# Fitting an antibody to an Aeromonas helix-turn-helix regulator

How does an antibody cover a surface where oily side chains lie beside acidic ones? Burying nonpolar groups releases water, but burying a charge without a partner costs energy. That is the problem posed by this site on a helix-turn-helix transcriptional regulator from Aeromonas. All structures and binding effects described here are computed predictions, not measurements.

Target sequence: MNQNKPVLITEKQVVELTAVSRSTLRRWIKDPRVKFPSFVKIGPNSIRWKIDEVLSFIERQAEGVR

Starting antibody Fv: VH: EVQLLESGGGLVQPGGSLRLSCAASGLTSDRHAMTWVRQAPGKGLEWVSGIIPLLDLTYYADSVKGRFTISRDNSKNTLYLQMNSLRAEDTAVYYCAKGKGLRNYLAYWGQGTLVTVSS VL: DIQMTQSPSSLSASVGDRVTITCRSSQGIDNRLAWYQQKPEKAPQSLIYAASRLASGVPSRFSGSGSGTDFTLTISNLQPEDFATYYCQQSYNLLLTFGGGTKVEIK

Numbering runs sequentially along each chain. The site includes target V7 and I9 in a loop, and Q13, E16, L17, I51, D52, L55, S56, I58 and E59 in helices. Each variant is compared with the parent, the best design so far.

## Heavy-chain I52P + L57K

What happens if CDR-H2 takes on a proline and a positive charge?

Result: Predicted affinity decreases sharply. In the parent, heavy-chain L57 packs against target V7 and I9, while heavy-chain I52 only grazes target I51. The variant cannot be placed confidently. Lysine may suit that nonpolar patch poorly, or proline may distort the loop. The starting design remains the parent.

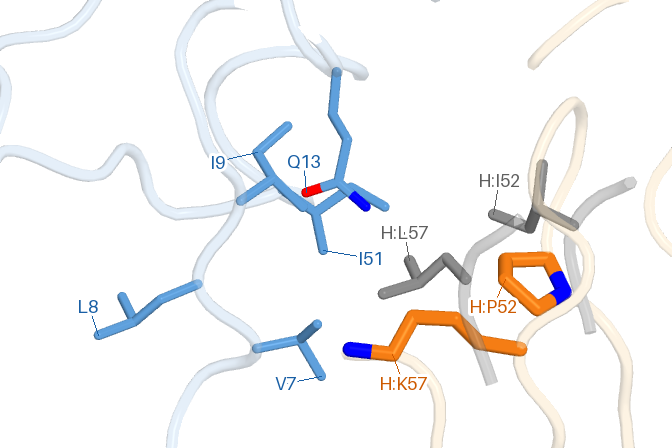
Heavy-chain I52P + L57K near target V7, I9 and I51, with old side chains gray, new ones orange and target residues blue. Only one of the repeated predictions is pictured each time, with dashes for its possible hydrogen bonds; the description keeps to bonds found in a majority of the models.

## Light-chain L94I + L95Y

How does CDR-L3 fare when two leucines become isoleucine and tyrosine?

Result: This is a predicted gain, and the variant becomes the parent. Light-chain I94 keeps leucine's packing on target V7 and I51 and its backbone hydrogen bond to D52, and adds packing on D52. Light-chain Y95 still covers target V7 and now hydrogen-bonds to the K5 backbone. These additions may outweigh packing lost elsewhere, though neither swap can be credited alone.

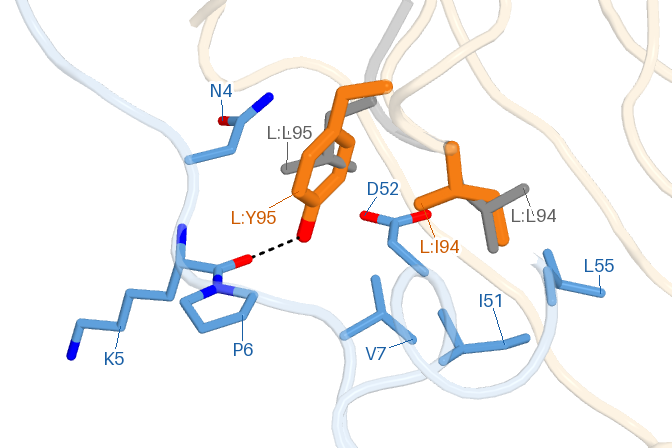
Light-chain L94I + L95Y beside target K5, V7, I51 and D52.

## Heavy-chain L57Y

Can an aromatic ring replace this CDR-H2 leucine?

Result: The variant is expected to be a much weaker binder and is dropped. Tyrosine touches target V7 as leucine does, but other contacts disappear: heavy-chain L55's backbone bond to target Q13, heavy-chain R103's salt bridge to target E59, and light-chain I94's packing on target I51. The ring may be disturbing the wider fit.

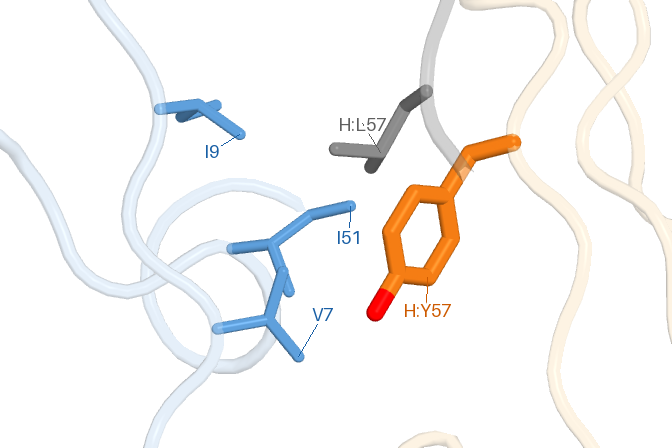
Heavy-chain L57Y near target V7, I9 and I51.

## Heavy-chain L55I

Does moving a side chain's branch point matter in CDR-H2?

Result: Predicted affinity increases, and this becomes the parent. Isoleucine retains the backbone hydrogen bond to target Q13 and the packing on Q13 and L17, and also reaches E16. Since the two residues are isomers, a better shape match to this helix is the likely reason.

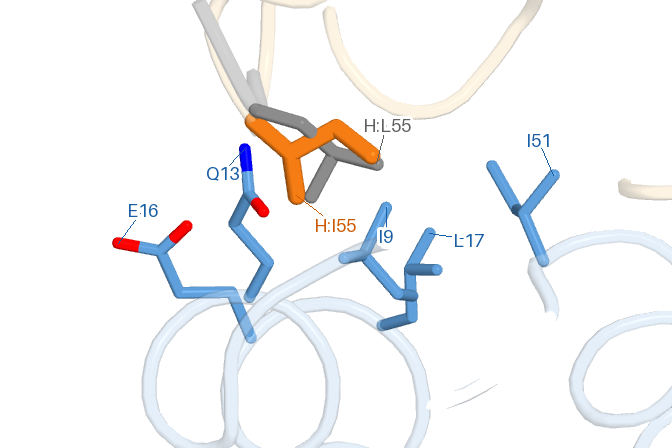
Heavy-chain L55I against target Q13, E16 and L17.

## Heavy-chain L57D

What about a short, acidic side chain in place of this leucine?

Result: The swap is computed to be strongly unfavorable. Leucine rests on target V7, whereas the aspartate variant has no reliable pose. A carboxylate is costly to strip of water, and valine offers it no partner, which probably explains the loss. Leucine stays.

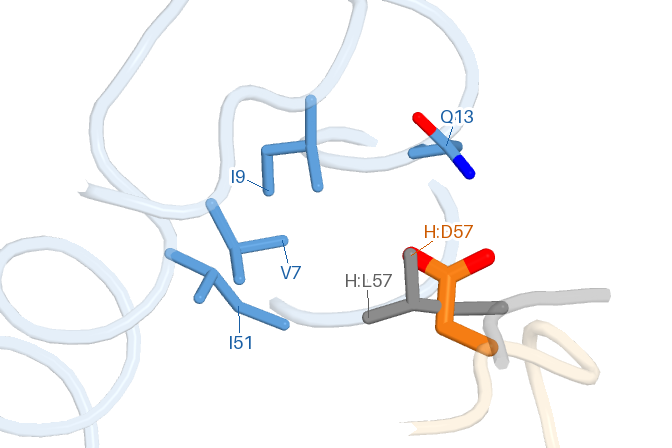
Heavy-chain L57D near target V7 and I9.

## Heavy-chain L102M

How does a more flexible nonpolar residue behave in CDR-H3?

Result: Predicted affinity is essentially unchanged. Leucine packs on target I58, and methionine on both I58 and L55. This patch seems to accept either, with no clear benefit from the added contact. The parent is kept.

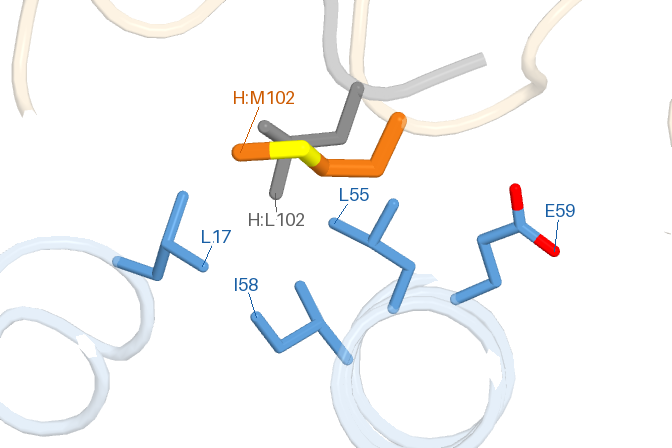
Heavy-chain L102M beside target L55 and I58.

## Light-chain Y92R + N93T + I94E

What follows from putting opposite charges and a threonine into CDR-L3?

Result: There is a large predicted loss, so the parent stands. Light-chain R92 forms a salt bridge with target D52, which tyrosine hardly touches. However, light-chain T93 loses asparagine's hydrogen bond to D52. Light-chain E94 keeps contact with target I51 but gives up V7 and the backbone bond to D52. Glutamate between nonpolar and acidic neighbors is a plausible cause, though it is not tested alone.

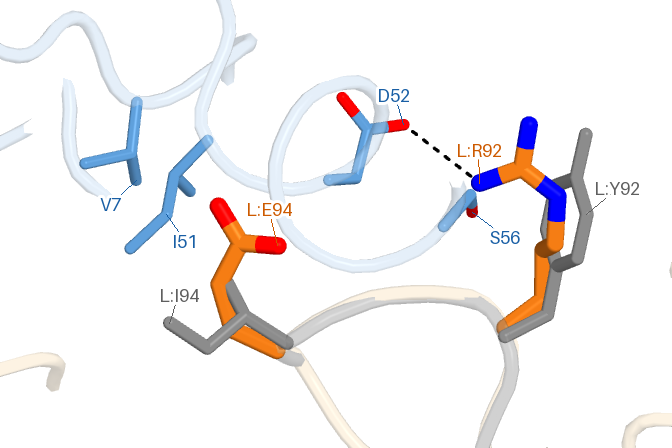
Light-chain Y92R + I94E near target V7, I51 and D52.

## Light-chain N93Y + I94V

What if one CDR-L3 residue grows while its neighbor shrinks?

Result: The pair is computed to be about neutral and is not carried forward. Light-chain Y93 packs on target D52 instead of hydrogen-bonding to it. Light-chain V94 preserves isoleucine's contacts with target V7, I51 and D52, suggesting that a smaller branched side chain can do the same job.

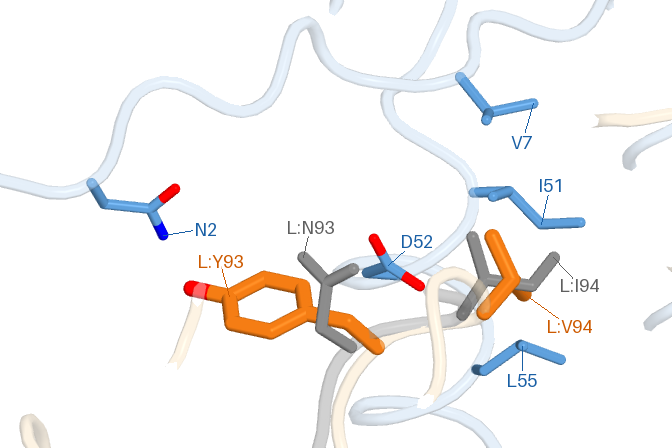
Light-chain N93Y + I94V beside target V7, I51 and D52.

## Light-chain R32K + Y95H

How do lysine in CDR-L1 and histidine in CDR-L3 compare with the parent's residues?

Result: Expected binding stays about level, and the parent is retained. Light-chain R32 forms salt bridges with target E59 and E63, while lysine keeps only the first. Light-chain H95 loses tyrosine's contacts with target Q3 and K5 and scarcely meets V7. The pose shifts, and new contacts may compensate: heavy-chain L57 reaches target I9, and heavy-chain R103 reaches target L55 and S56.

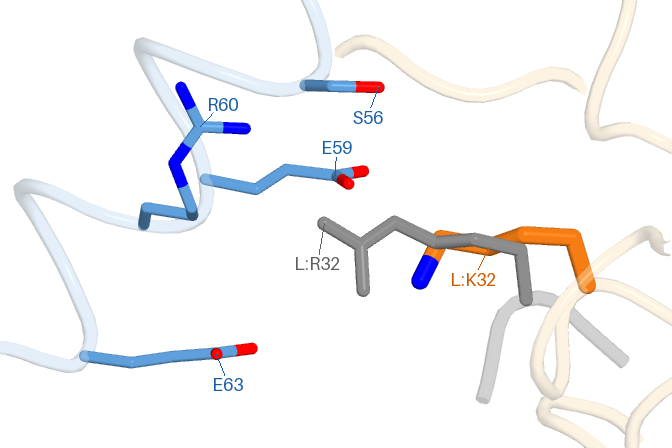
Light-chain R32K near target E59 and E63.

## Heavy-chain I55F + light-chain I94Y

What happens when two interface isoleucines become aromatic?

Result: Predicted affinity falls steeply, and both swaps are discarded. In the parent, heavy-chain I55 lies against target Q13, E16 and L17, and light-chain I94 against target V7 and I51. No dependable pose emerges with the rings. Either or both may be too bulky.

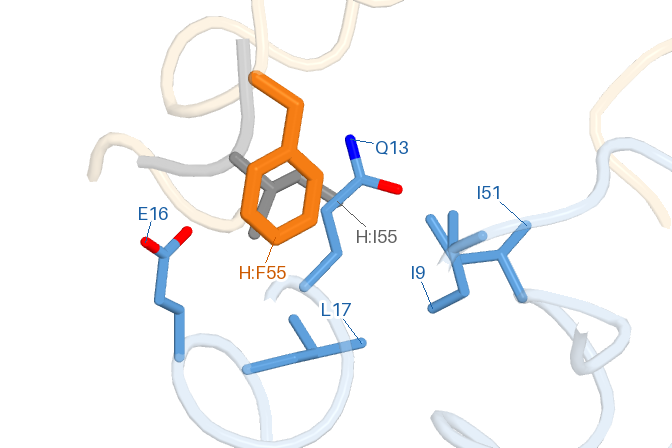
Heavy-chain I55F near target Q13, E16 and L17.

## Light-chain R32H + N93V + Y95L

What comes of histidine in CDR-L1 together with two aliphatic residues in CDR-L3?

Result: This variant is expected to be a stronger binder and becomes the parent. Light-chain H32 replaces arginine's salt bridges with a hydrogen bond to target E59. Light-chain V93 packs on target D52 where asparagine hydrogen-bonds, and light-chain L95, the starting residue restored, keeps only the V7 contact.

As the pose shifts, heavy-chain L57 gains target I9, heavy-chain L102 gains target E59, and heavy-chain R103 bonds to target S56. Better seating may contribute, but a similar shift accompanies light-chain R32K + Y95H without a gain, so the contacts do not fully explain this one.

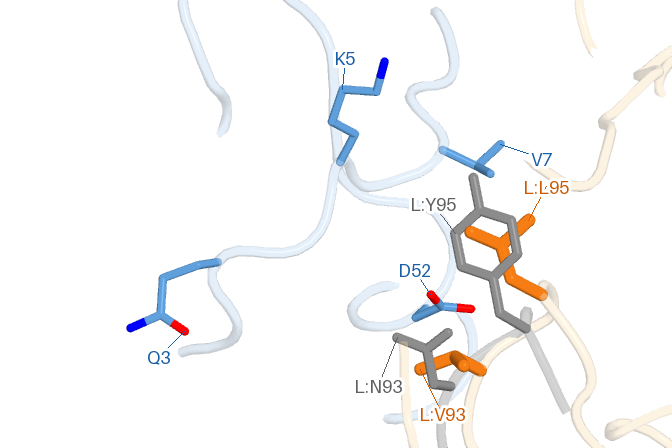
Light-chain N93V + Y95L near target K5, V7 and D52.

## Heavy-chain I55T

Can threonine, which also branches next to the backbone, stand in for isoleucine?

Result: The predicted loss is large, and isoleucine stays. The parent packs here on target Q13, E16 and L17, but the variant's placement is uncertain. Threonine is smaller and polar, so branching alone appears insufficient without enough nonpolar surface.

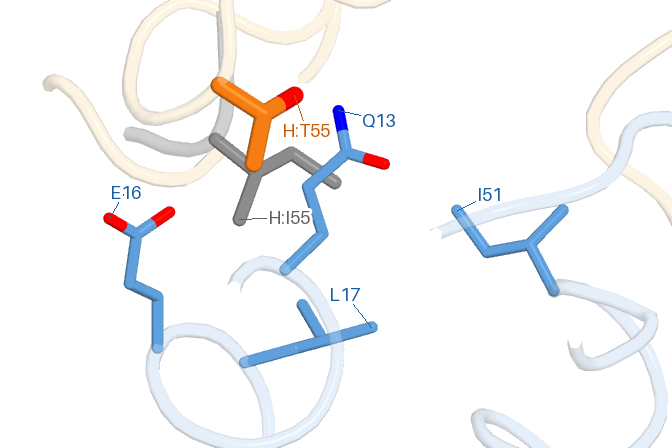
Heavy-chain I55T, laid onto the parent's pose, near target Q13, E16 and L17.

## Heavy-chain L102W + R103I

What does a more hydrophobic CDR-H3 do?

Result: Predicted affinity decreases, leaving the parent in place. Heavy-chain W102 keeps target L55 and I58 and trades E59 for L17. Heavy-chain I103 only brushes target E59, where arginine forms a salt bridge while also hydrogen-bonding to S56 and packing on L55. Losing these interactions is a likely cost, though tryptophan may share the blame.

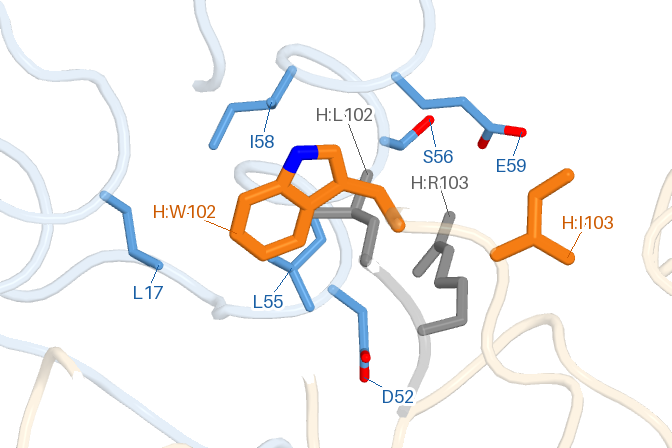
Heavy-chain L102W + R103I among target L17, L55, S56, I58 and E59.

## Heavy-chain R31N + L54F

How does a shorter CDR-H1 residue combine with a ring in CDR-H2?

Result: The combination is computed to be unfavorable and is set aside. Heavy-chain R31 hydrogen-bonds to the backbone of target L17, while asparagine makes no lasting contact, perhaps for lack of reach. Heavy-chain F54 packs on target E16, which leucine merely skims, but heavy-chain I55 loses its packing on target Q13. Either change could be responsible.

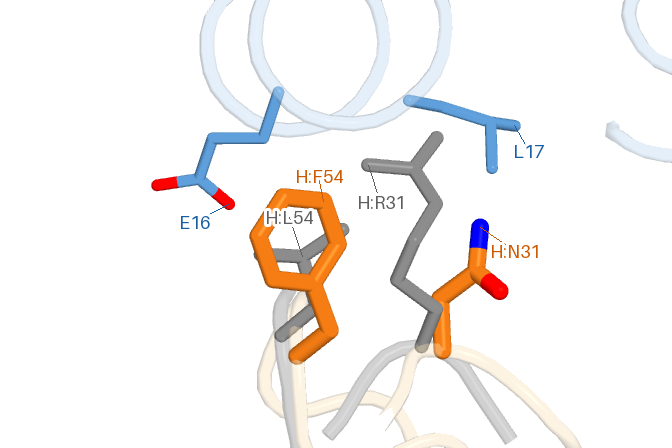
Heavy-chain R31N + L54F near target E16 and L17.

## Heavy-chain L57M + Y59W + light-chain I94Y

What happens when three residues around target V7 change together?

Result: A much weaker binder is expected, and the parent stands. Originally, heavy-chain L57 and light-chain I94 both pack on target V7, with heavy-chain Y59 at its fringe. The variant yields no trustworthy pose. Crowding is plausible, but cannot be assigned to one swap.

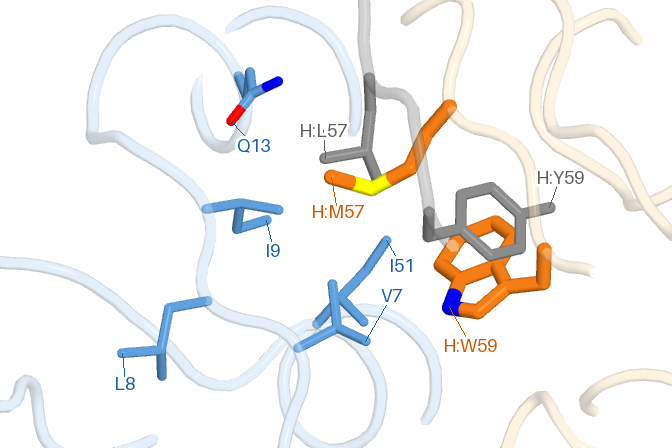
Heavy-chain L57M + Y59W near target V7 and I9.

## What this target wants from a binder

The best design carries heavy-chain L55I and light-chain R32H + N93V + L94I. Its predicted affinity is far higher than the starting design's, with moderate confidence in the modelled interface.

Final sequence: VH: EVQLLESGGGLVQPGGSLRLSCAASGLTSDRHAMTWVRQAPGKGLEWVSGIIPLIDLTYYADSVKGRFTISRDNSKNTLYLQMNSLRAEDTAVYYCAKGKGLRNYLAYWGQGTLVTVSS VL: DIQMTQSPSSLSASVGDRVTITCRSSQGIDNHLAWYQQKPEKAPQSLIYAASRLASGVPSRFSGSGSGTDFTLTISNLQPEDFATYYCQQSYVILLTFGGGTKVEIK

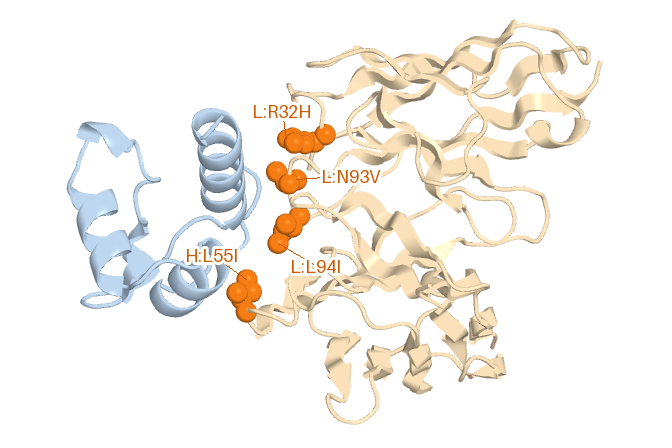
The final complex, with the target pale blue, the binder pale orange and side chains that differ from the start as orange spheres.

The predictions favor medium-sized aliphatic side chains at the core: isoleucine at heavy-chain 55 against target Q13, E16 and L17, leucine at heavy-chain 57 against target V7 and I9, and isoleucine or perhaps valine at light-chain 94 against target V7 and I51. Every variant placing a ring, charge or polar group at these positions brings a large predicted loss, although several include other swaps.

Heavy-chain 102 accepts leucine or methionine against target I58. The predictions also support keeping heavy-chain R103 for target S56 and E59, and heavy-chain R31 for the target L17 backbone, though each is only replaced as part of a pair. Light-chain 32, 93 and 95 appear more tolerant, with histidine, valine and leucine the favored combination. Avoid trading the close nonpolar fit for extra bulk or a new salt bridge.